Nanobody designs against an archaeal zinc ribbon protein

The target is an archaeal ChsH2 rubredoxin-like zinc ribbon domain-containing protein: MRIGISGDKKWKKIIGSLCPSCGKVIVPPRAICGRCHTRMDERVTVSNRGTVNCFVVSPPVKKGEYNVLGMDPVEMGMAEEGEVLIPVYVQFDGSYSNVATTLENVDPKDVYIGMRVQAVWKEETEGALSDLEAVEPIKD

The starting binder is a nanobody, numbered sequentially along its chain: EVQLVESGGGLVQAGGSLRLSCAASGSTFNTYRMGWYRQAPGKQRVVVASIQSNGTPIYSNSVKGRFTISRDNAKNTVYLQMNSLKPEDTAVYYCWLRTKSGRDYWGQGTQVTVSS

In silico complex, binder last:
């Protein structure tokens, strides 16, 4: 049974931990700043928009076979058989760190490092980073 | 090298406002992020707000909704509008600049005192 939390727009935010010492925002949130070893108790919102820093275009996935990333995404429920995936590292504006996700709504031939993207959210959200379904190119 | 000059600090009553300014000079073309830290007596220096060169701000939760950071790229100047000030905001406020290569520069600090 799906209960209607998908319309709760306050949950569609990228949340990171703010290091009070060095000012970095780490996404997803973590307890300790890896550089400063300072406890990061404070959560802050960063932009829904970001930049692709790294990507791979996978061959069409096959059930029971490891993909180029060493995973079987069909067996793990992450992709349909025959689907081409574009795993990306995205740095959302305001954050120091990269978020691993997938890039959608783009021809794989048009993907490049530096591409501007925006968050795509799951219809049912839990108020967590797992609510991020993918990213897509910013149009306009 | 980069030099940072803060201004706008002072004494204000609780509920009042102040506007801090920080002008950057020198080799500023490589600027990535500017912002403000503060250090209260007996406390460590902590970030208050910062703004990326593309205009994206980050606020600590202690000031979100009361303080606004903004940037004038033509003047290489960052501003902190501080509204609804509380005694807890009393601190030395330091301007800060981080370059794209990760190097930090600091101002000399400006005192903000909020009396009850």
């Amino acid at each position: 049974m799906r209960i209607g939390i998908s319309g709760d727009k306050k949950w569609k935010k990228i949340i990171g931990s703010l290091c009070p010492s060095c000012g970095k925002v780490i996404v997803p949130p973590r307890a300790i700043c890896g550089r400063c070893h300072t406890r990061m108790d404070e959560r802050v919102t960063v932009s829904n928009r970001g930049t692709v820093n790294c990507f791979v275009v996978s061959p069409p996935v096959k059930k029971g076979e490891y993909n180029v990333l060493g995973m079987d995404p069909v067996e793990m429920g992450m992709a349909e058989e025959g689907e081409v995936l574009i795993p990306v590292y995205v740095q959302f504006d305001g954050s120091y760190s990269n978020v691993a996700t997938t890039l959608e709504n783009v021809d794989p031939k048009d993907v490049y490092i530096g591409m501007r993207v925006q968050a795509v959210w799951k219809e049912e959200t839990e108020g967590a980073l797992s609510d991020l379904e993918a990213v897509e190119p910013i149009k306009d | 090298e980069v030099q940072l000059v803060e201004s706008g600090g002072g004494l204000v009553q609780a509920g009042g406002s102040l506007r801090l300014s920080c002008a950057a000079s020198g080799s500023t073309f490589n600027t990535y992020r500017m912002g403000w830290y503060r250090q209260a007596p007996g406390k460590q220096r902590v970030v208050v707000a910062s703004i990326q060169s593309n205009g994206t701000p980050i606020y600590s939760n202690s000031v979100k909704g009361r303080f606004t950071i903004s940037r004038d790229n033509a003047k290489n100047t960052v501003y902190l509008q501080m509204n609804s000030l509380k005694p807890e905001d009393t601190a030395v406020y330091y301007c800060w600049l981080r370059t794209k290569s990760g190097r930090d520069y600091w101002g000399q600090g400006t005192q903000v005192t909020v009396s009850s």

All structures and binding effects described here are computed predictions, not measurements.

1. What does Thr56→Ile do in the binder's CDR2, where the threonine rests against target Asp93? The modelled interaction gets much weaker, and the starting design remains the current lead. The candidate has no reliable placement on the target. Isoleucine keeps threonine's branched shape but loses its hydroxyl, and a branched, wholly nonpolar group may sit poorly beside the aspartate.

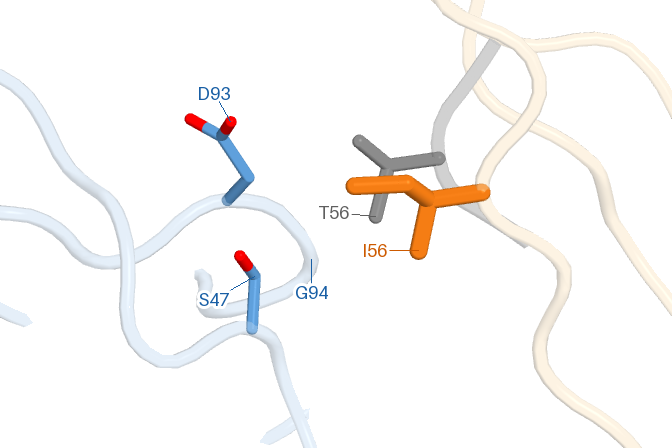
Thr56→Ile near target Ser47, Asp93 and Gly94, with the old side chain in gray, the new one in orange and target residues in blue. Throughout, dashed lines are the polar contacts of just the one model drawn; the text counts only contacts that most of the models share.

2. How does Arg33→Gln fare in CDR1, where the arginine only grazes target Gly94? The predicted effect is positive, and this candidate becomes the current lead. Gln33 makes no consistent contact with the target, and binder Asn54 loses its hydrogen bond to target Asp93, so the contacts do not explain the gain. One possibility is that removing a positive charge helps near target Lys24.

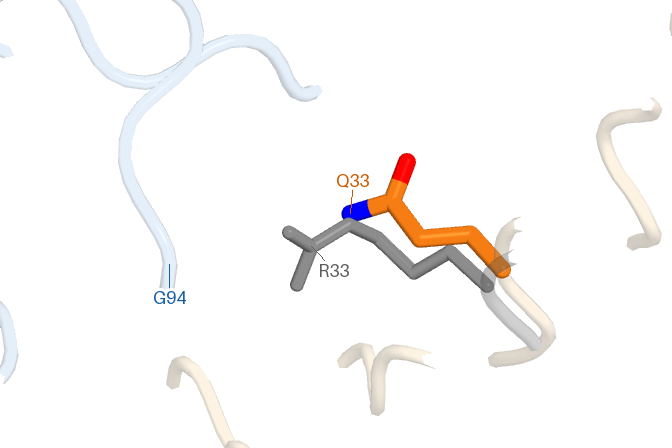
Arg33→Gln beside target Gly94.

3. What follows from Tyr59→Arg in CDR2, given that the tyrosine lightly brushes target Leu18 and Val44? By the model, the candidate is far less likely to bind, and it is set aside. No dependable bound arrangement emerges. The ring may support the binder's own structure, or a charge may be unwelcome beside these nonpolar target residues.

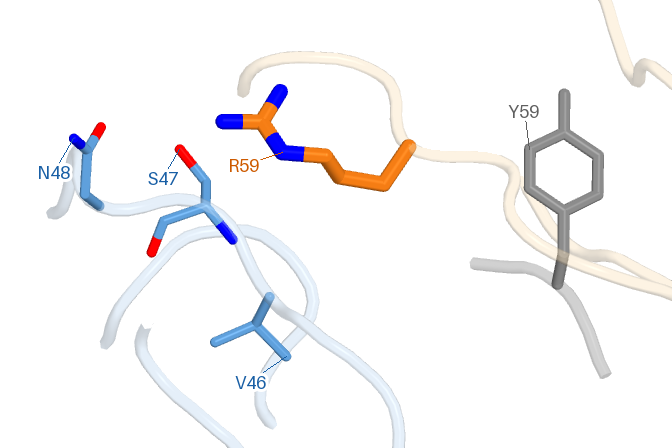
Tyr59→Arg laid onto the earlier design's pose, with target Val46, Ser47 and Asn48.

4. What happens with Ile58→Thr, at a CDR2 position that nestles against target Val25, Val46 and Gly94? The predicted effect is strongly negative, so Ile58 stays. The model cannot place this candidate with confidence. Threonine is smaller and more polar, and probably both underfills this hydrophobic patch and brings a hydroxyl where it has no good partner.

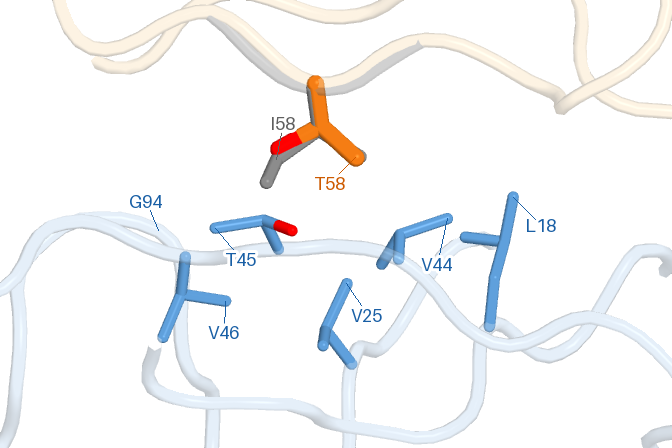
Ile58→Thr laid onto the earlier design's pose, among target Leu18, Val25, Val44, Thr45, Val46 and Gly94.

5. Arg98 in CDR3 hydrogen-bonds to the backbone of target Cys22, so what comes of reversing its charge with Arg98→Asp? The modelled interaction gets stronger, and the replacement joins Gln33 in the current lead. Asp98 forms a salt bridge with target Lys24, while binder Tyr32 comes to rest on target Tyr96. Exchanging likely repulsion from the lysine for attraction seems to outweigh the lost backbone bond.

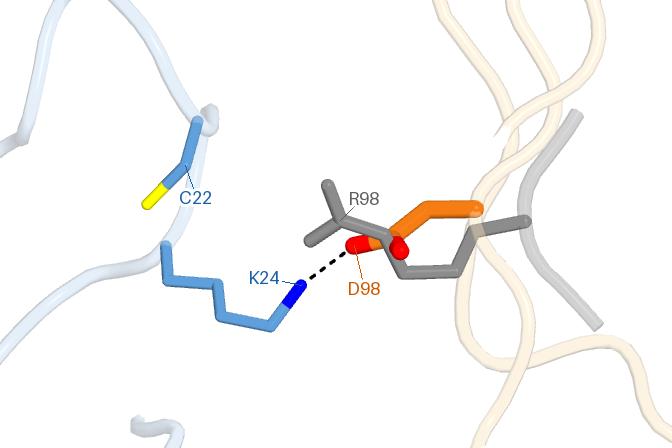
Arg98→Asp with target Cys22 and Lys24.

6. Does Gly102→Ala matter, at a CDR3 position that just reaches target Arg35? The predicted effect is neutral, and the current lead keeps its glycine. Alanine makes the same faint contact. This position appears to lie at the rim of the interface, where an extra methyl group neither fills a pocket nor gets in the way.

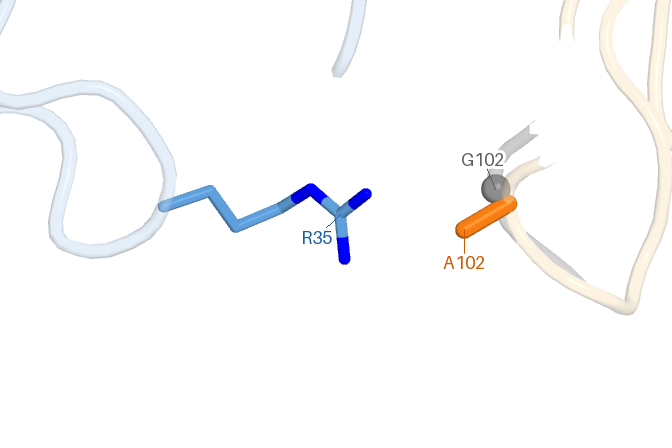
Gly102→Ala near target Arg35.

7. How do Thr56→Tyr and Asp98→Ser work together, when the threonine lies against target Asp93 and Gly94 and the aspartate pairs with target Lys24? This candidate is more likely to bind, by the model, and both replacements enter the current lead. Tyr56 keeps the threonine's contacts, extends across target Val46 and Ser47, and hydrogen-bonds to the backbone of Thr45 and Ser47. Ser98 holds Lys24 through a hydrogen bond in place of the salt bridge.

Elsewhere in the binder, Tyr32 now leans on Lys24, Gln33 hydrogen-bonds to it, and Asn54 regains its bond to Asp93. Both the ring's wider coverage and the new contacts around the lysine could help, and the gain cannot be assigned to either replacement alone.

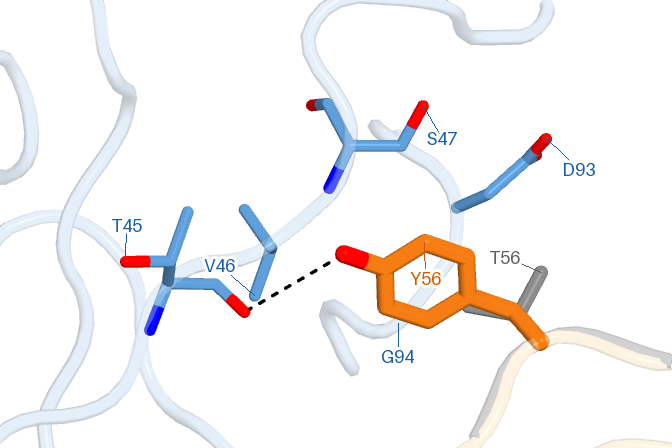
Thr56→Tyr with target Thr45, Val46, Ser47, Asp93 and Gly94.

8. What does Tyr56→Lys bring, in place of a tyrosine that spans target Val46, Ser47, Asp93 and Gly94 and bonds to the backbone of Thr45 and Ser47? The modelled interaction weakens sharply, and Tyr56 is retained. No credible binding position is found. Although lysine could in principle pair with Asp93, a flexible, charged chain is probably a poor substitute for a flat ring on this surface.

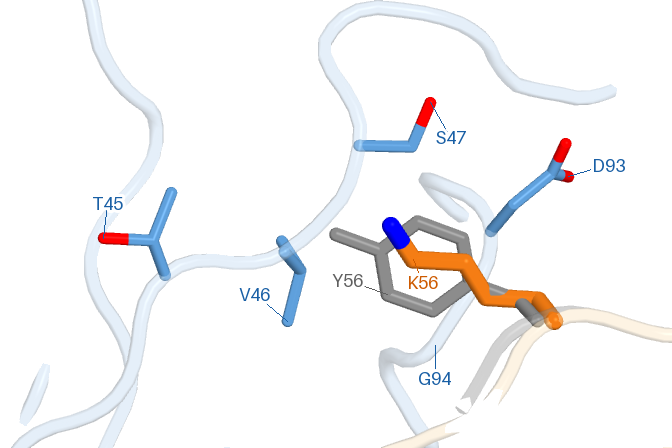
Tyr56→Lys with target Thr45, Val46, Ser47, Asp93 and Gly94.

9. What about Gln52→Tyr with Tyr56→Arg, where the CDR2 glutamine touches target Gly94 and bonds to its backbone, and the tyrosine covers the patch around Val46 and Asp93? The predicted effect is heavily negative, and neither replacement is kept. The model settles on no trustworthy complex. Arginine may share lysine's difficulty at position 56, and a bulky ring at 52 may crowd Gly94, but their effects cannot be separated here.

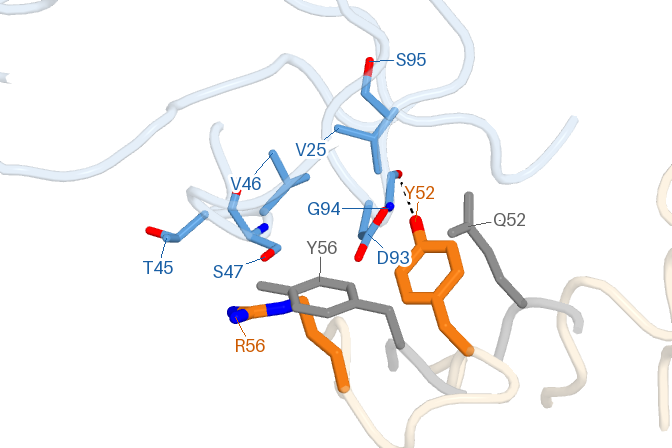
Gln52→Tyr and Tyr56→Arg with target Val25, Thr45, Val46, Ser47, Asp93, Gly94 and Ser95.

10. And if Tyr56→Arg comes with Ser98→Gly, changing both the ring over target Val46 and Asp93 and the serine bonded to target Lys24? Binding becomes much less likely, by the model, leaving the current lead unchanged. The candidate's placement is again uncertain. Glycine has no side chain to offer Lys24 and may loosen CDR3. Still, every candidate with a positive charge at 56 has fared badly, which suggests that the arginine contributes.

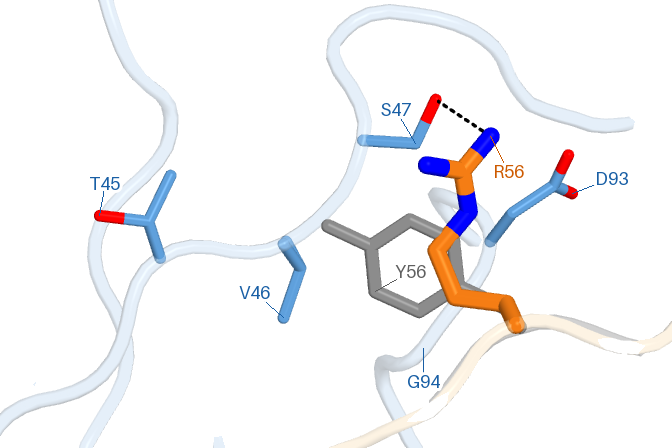
Tyr56→Arg with target Thr45, Val46, Ser47, Asp93 and Gly94.

11. What is the effect of Tyr32→Phe in CDR1, where the tyrosine lies against target Lys24 and Tyr96 and hydrogen-bonds to the backbone of Ser95? The modelled interaction stays about as strong, and the current lead keeps Tyr32. Phenylalanine retains only the contact with Tyr96, while binder Gln52 picks up a bond to the Ser95 backbone. The hydroxyl seems dispensable, perhaps because the glutamine compensates.

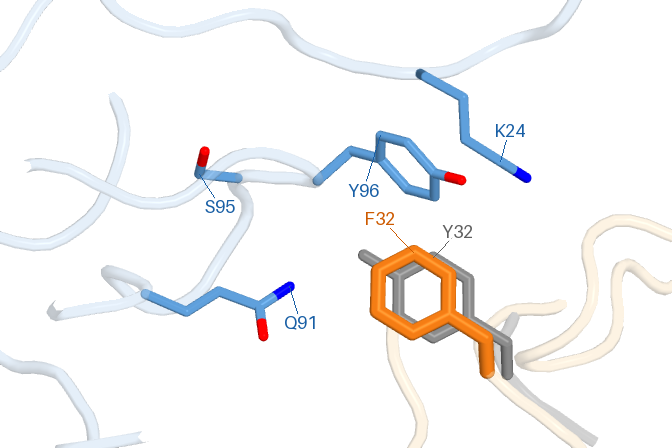
Tyr32→Phe with target Lys24, Gln91, Ser95 and Tyr96.

12. Where do Asn54→Glu and Ile58→His lead, given that the CDR2 asparagine bonds to target Asp93 and the isoleucine now fits against Val25, Val44 and Gly94? The predicted effect is steeply negative, and both replacements are dropped. No convincing docked structure results. Glutamate could repel Asp93, and histidine puts a polar ring on a hydrophobic patch, so either or both may be responsible.

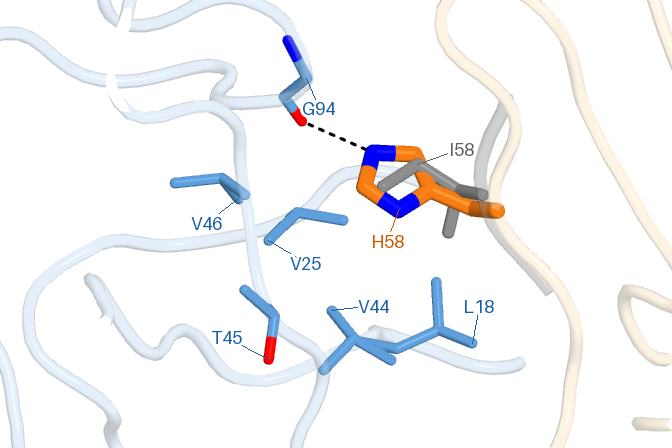
Ile58→His among target Leu18, Val25, Val44, Thr45, Val46 and Gly94.

13. How does the target receive Ile58→Leu with Tyr59→Leu, replacing the isoleucine on its Val25, Val44 and Gly94 and the tyrosine that skims its Leu18 and Val44? The modelled interaction gets weaker, so the current lead stands. Leu58 meets the same residues as isoleucine, and Leu59 only grazes Val44. Binder Tyr56 loses its bond to the target Thr45 backbone, and Ser60 loses one to target Glu42, although Asn61 gains one there. Altered branching at 58 or the missing ring at 59 may shift this stretch of the binder slightly.

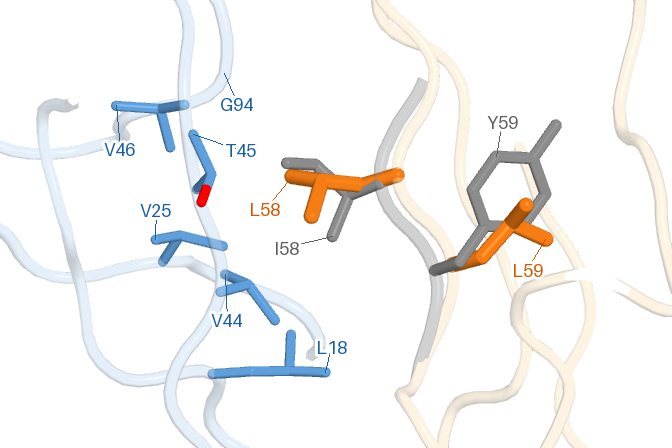
Ile58→Leu and Tyr59→Leu with target Leu18, Val25, Val44, Thr45, Val46 and Gly94.

14. What does Tyr56→Phe change, when the tyrosine bonds to the backbone of target Thr45 and Ser47 and lies over Val46, Ser47, Asp93 and Gly94? The candidate is about equally likely to bind, by the model, and the current lead is unchanged. Phenylalanine covers the same residues without the hydrogen bonds. The ring therefore seems to matter more than the hydroxyl. Since isoleucine did badly here in an earlier design, a flat shape probably counts for more than hydrophobicity alone.

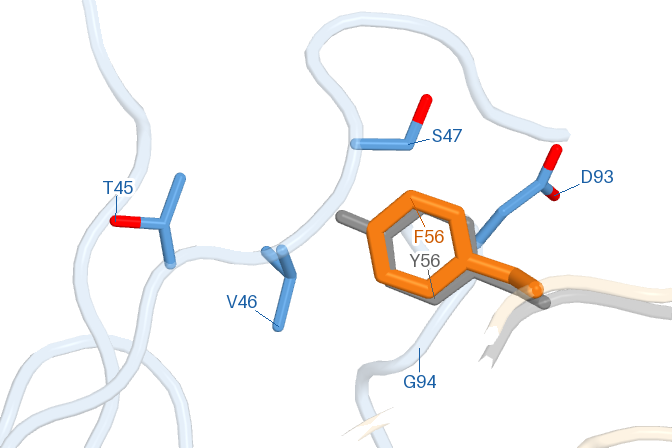
Tyr56→Phe with target Thr45, Val46, Ser47, Asp93 and Gly94.

15. What comes of Tyr32→Trp, where the tyrosine contacts target Lys24 and Tyr96 and bonds to the Ser95 backbone? The predicted effect is roughly nil, and Tyr32 stays. Tryptophan rests against Lys24, Ser95 and Tyr96 without that hydrogen bond, and binder Gln52 no longer presses on target Gly94. With all three aromatic side chains faring alike, this site appears tolerant of ring size.

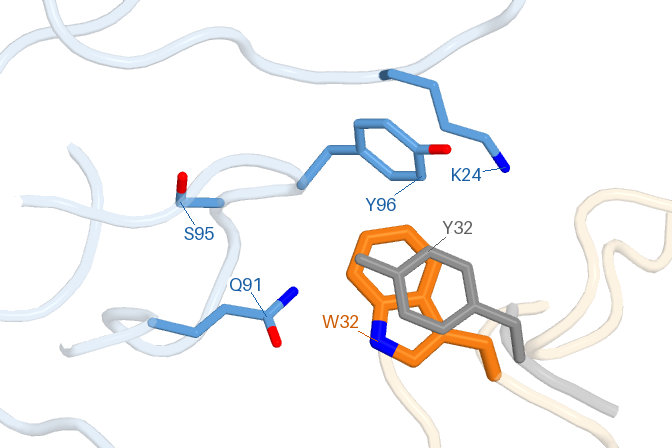
Tyr32→Trp with target Lys24, Gln91, Ser95 and Tyr96.

The best design overall is candidate 7, which differs from the start by Arg33→Gln, Thr56→Tyr and Arg98→Ser. Its modelled interaction is much stronger than the starting design's, and its interface is predicted with confidence.

Its sequence is: EVQLVESGGGLVQAGGSLRLSCAASGSTFNTYQMGWYRQAPGKQRVVVASIQSNGYPIYSNSVKGRFTISRDNAKNTVYLQMNSLKPEDTAVYYCWLSTKSGRDYWGQGTQVTVSS

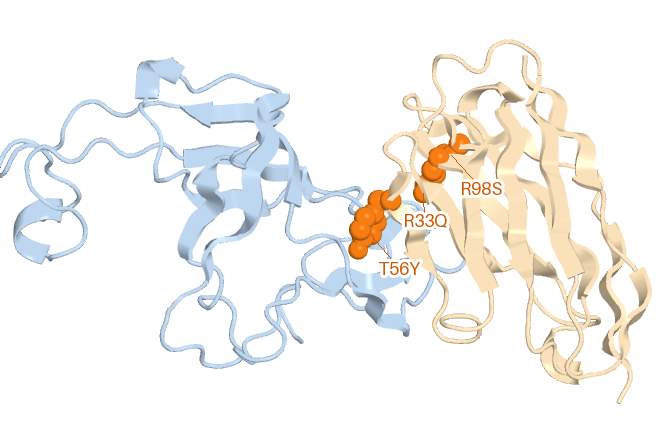
The whole final complex, with the target in pale blue, the binder in pale orange and the side chains that differ from the start as orange spheres.

What does this target want from a binder? The predictions favor a broad contact shared between the framework and the CDRs. In the framework, Tyr37 hydrogen-bonds to the backbone of target Ser21, Cys22 and Gly23. Binder Val46 and Val47 cover target Pro20, with Val47 also reaching Leu18 and Gly23, while Ser60 and Asn61 engage the stretch at target Glu42 and Arg43. These positions were never varied, so their importance is inferred from contacts alone, as is that of binder Trp96 against target Gly23.

CDR2 is the region most sensitive to the replacements tried. The predictions favor a flat aromatic ring at binder position 56, tyrosine or phenylalanine, along with isoleucine on the target's valine patch at 58 and tyrosine at 59. Neutral amides at 52 and 54 supply hydrogen bonds to target Gly94 and Asp93, though neither was changed on its own. Around target Lys24, the model prefers glutamine at binder position 33 and serine or aspartate at 98. Any of the three aromatic rings tried serves at 32, and glycine or alanine at 102.

The predictions argue against arginine at 33, 59 and 98, against isoleucine or a positive charge at 56, and against polar side chains at 58.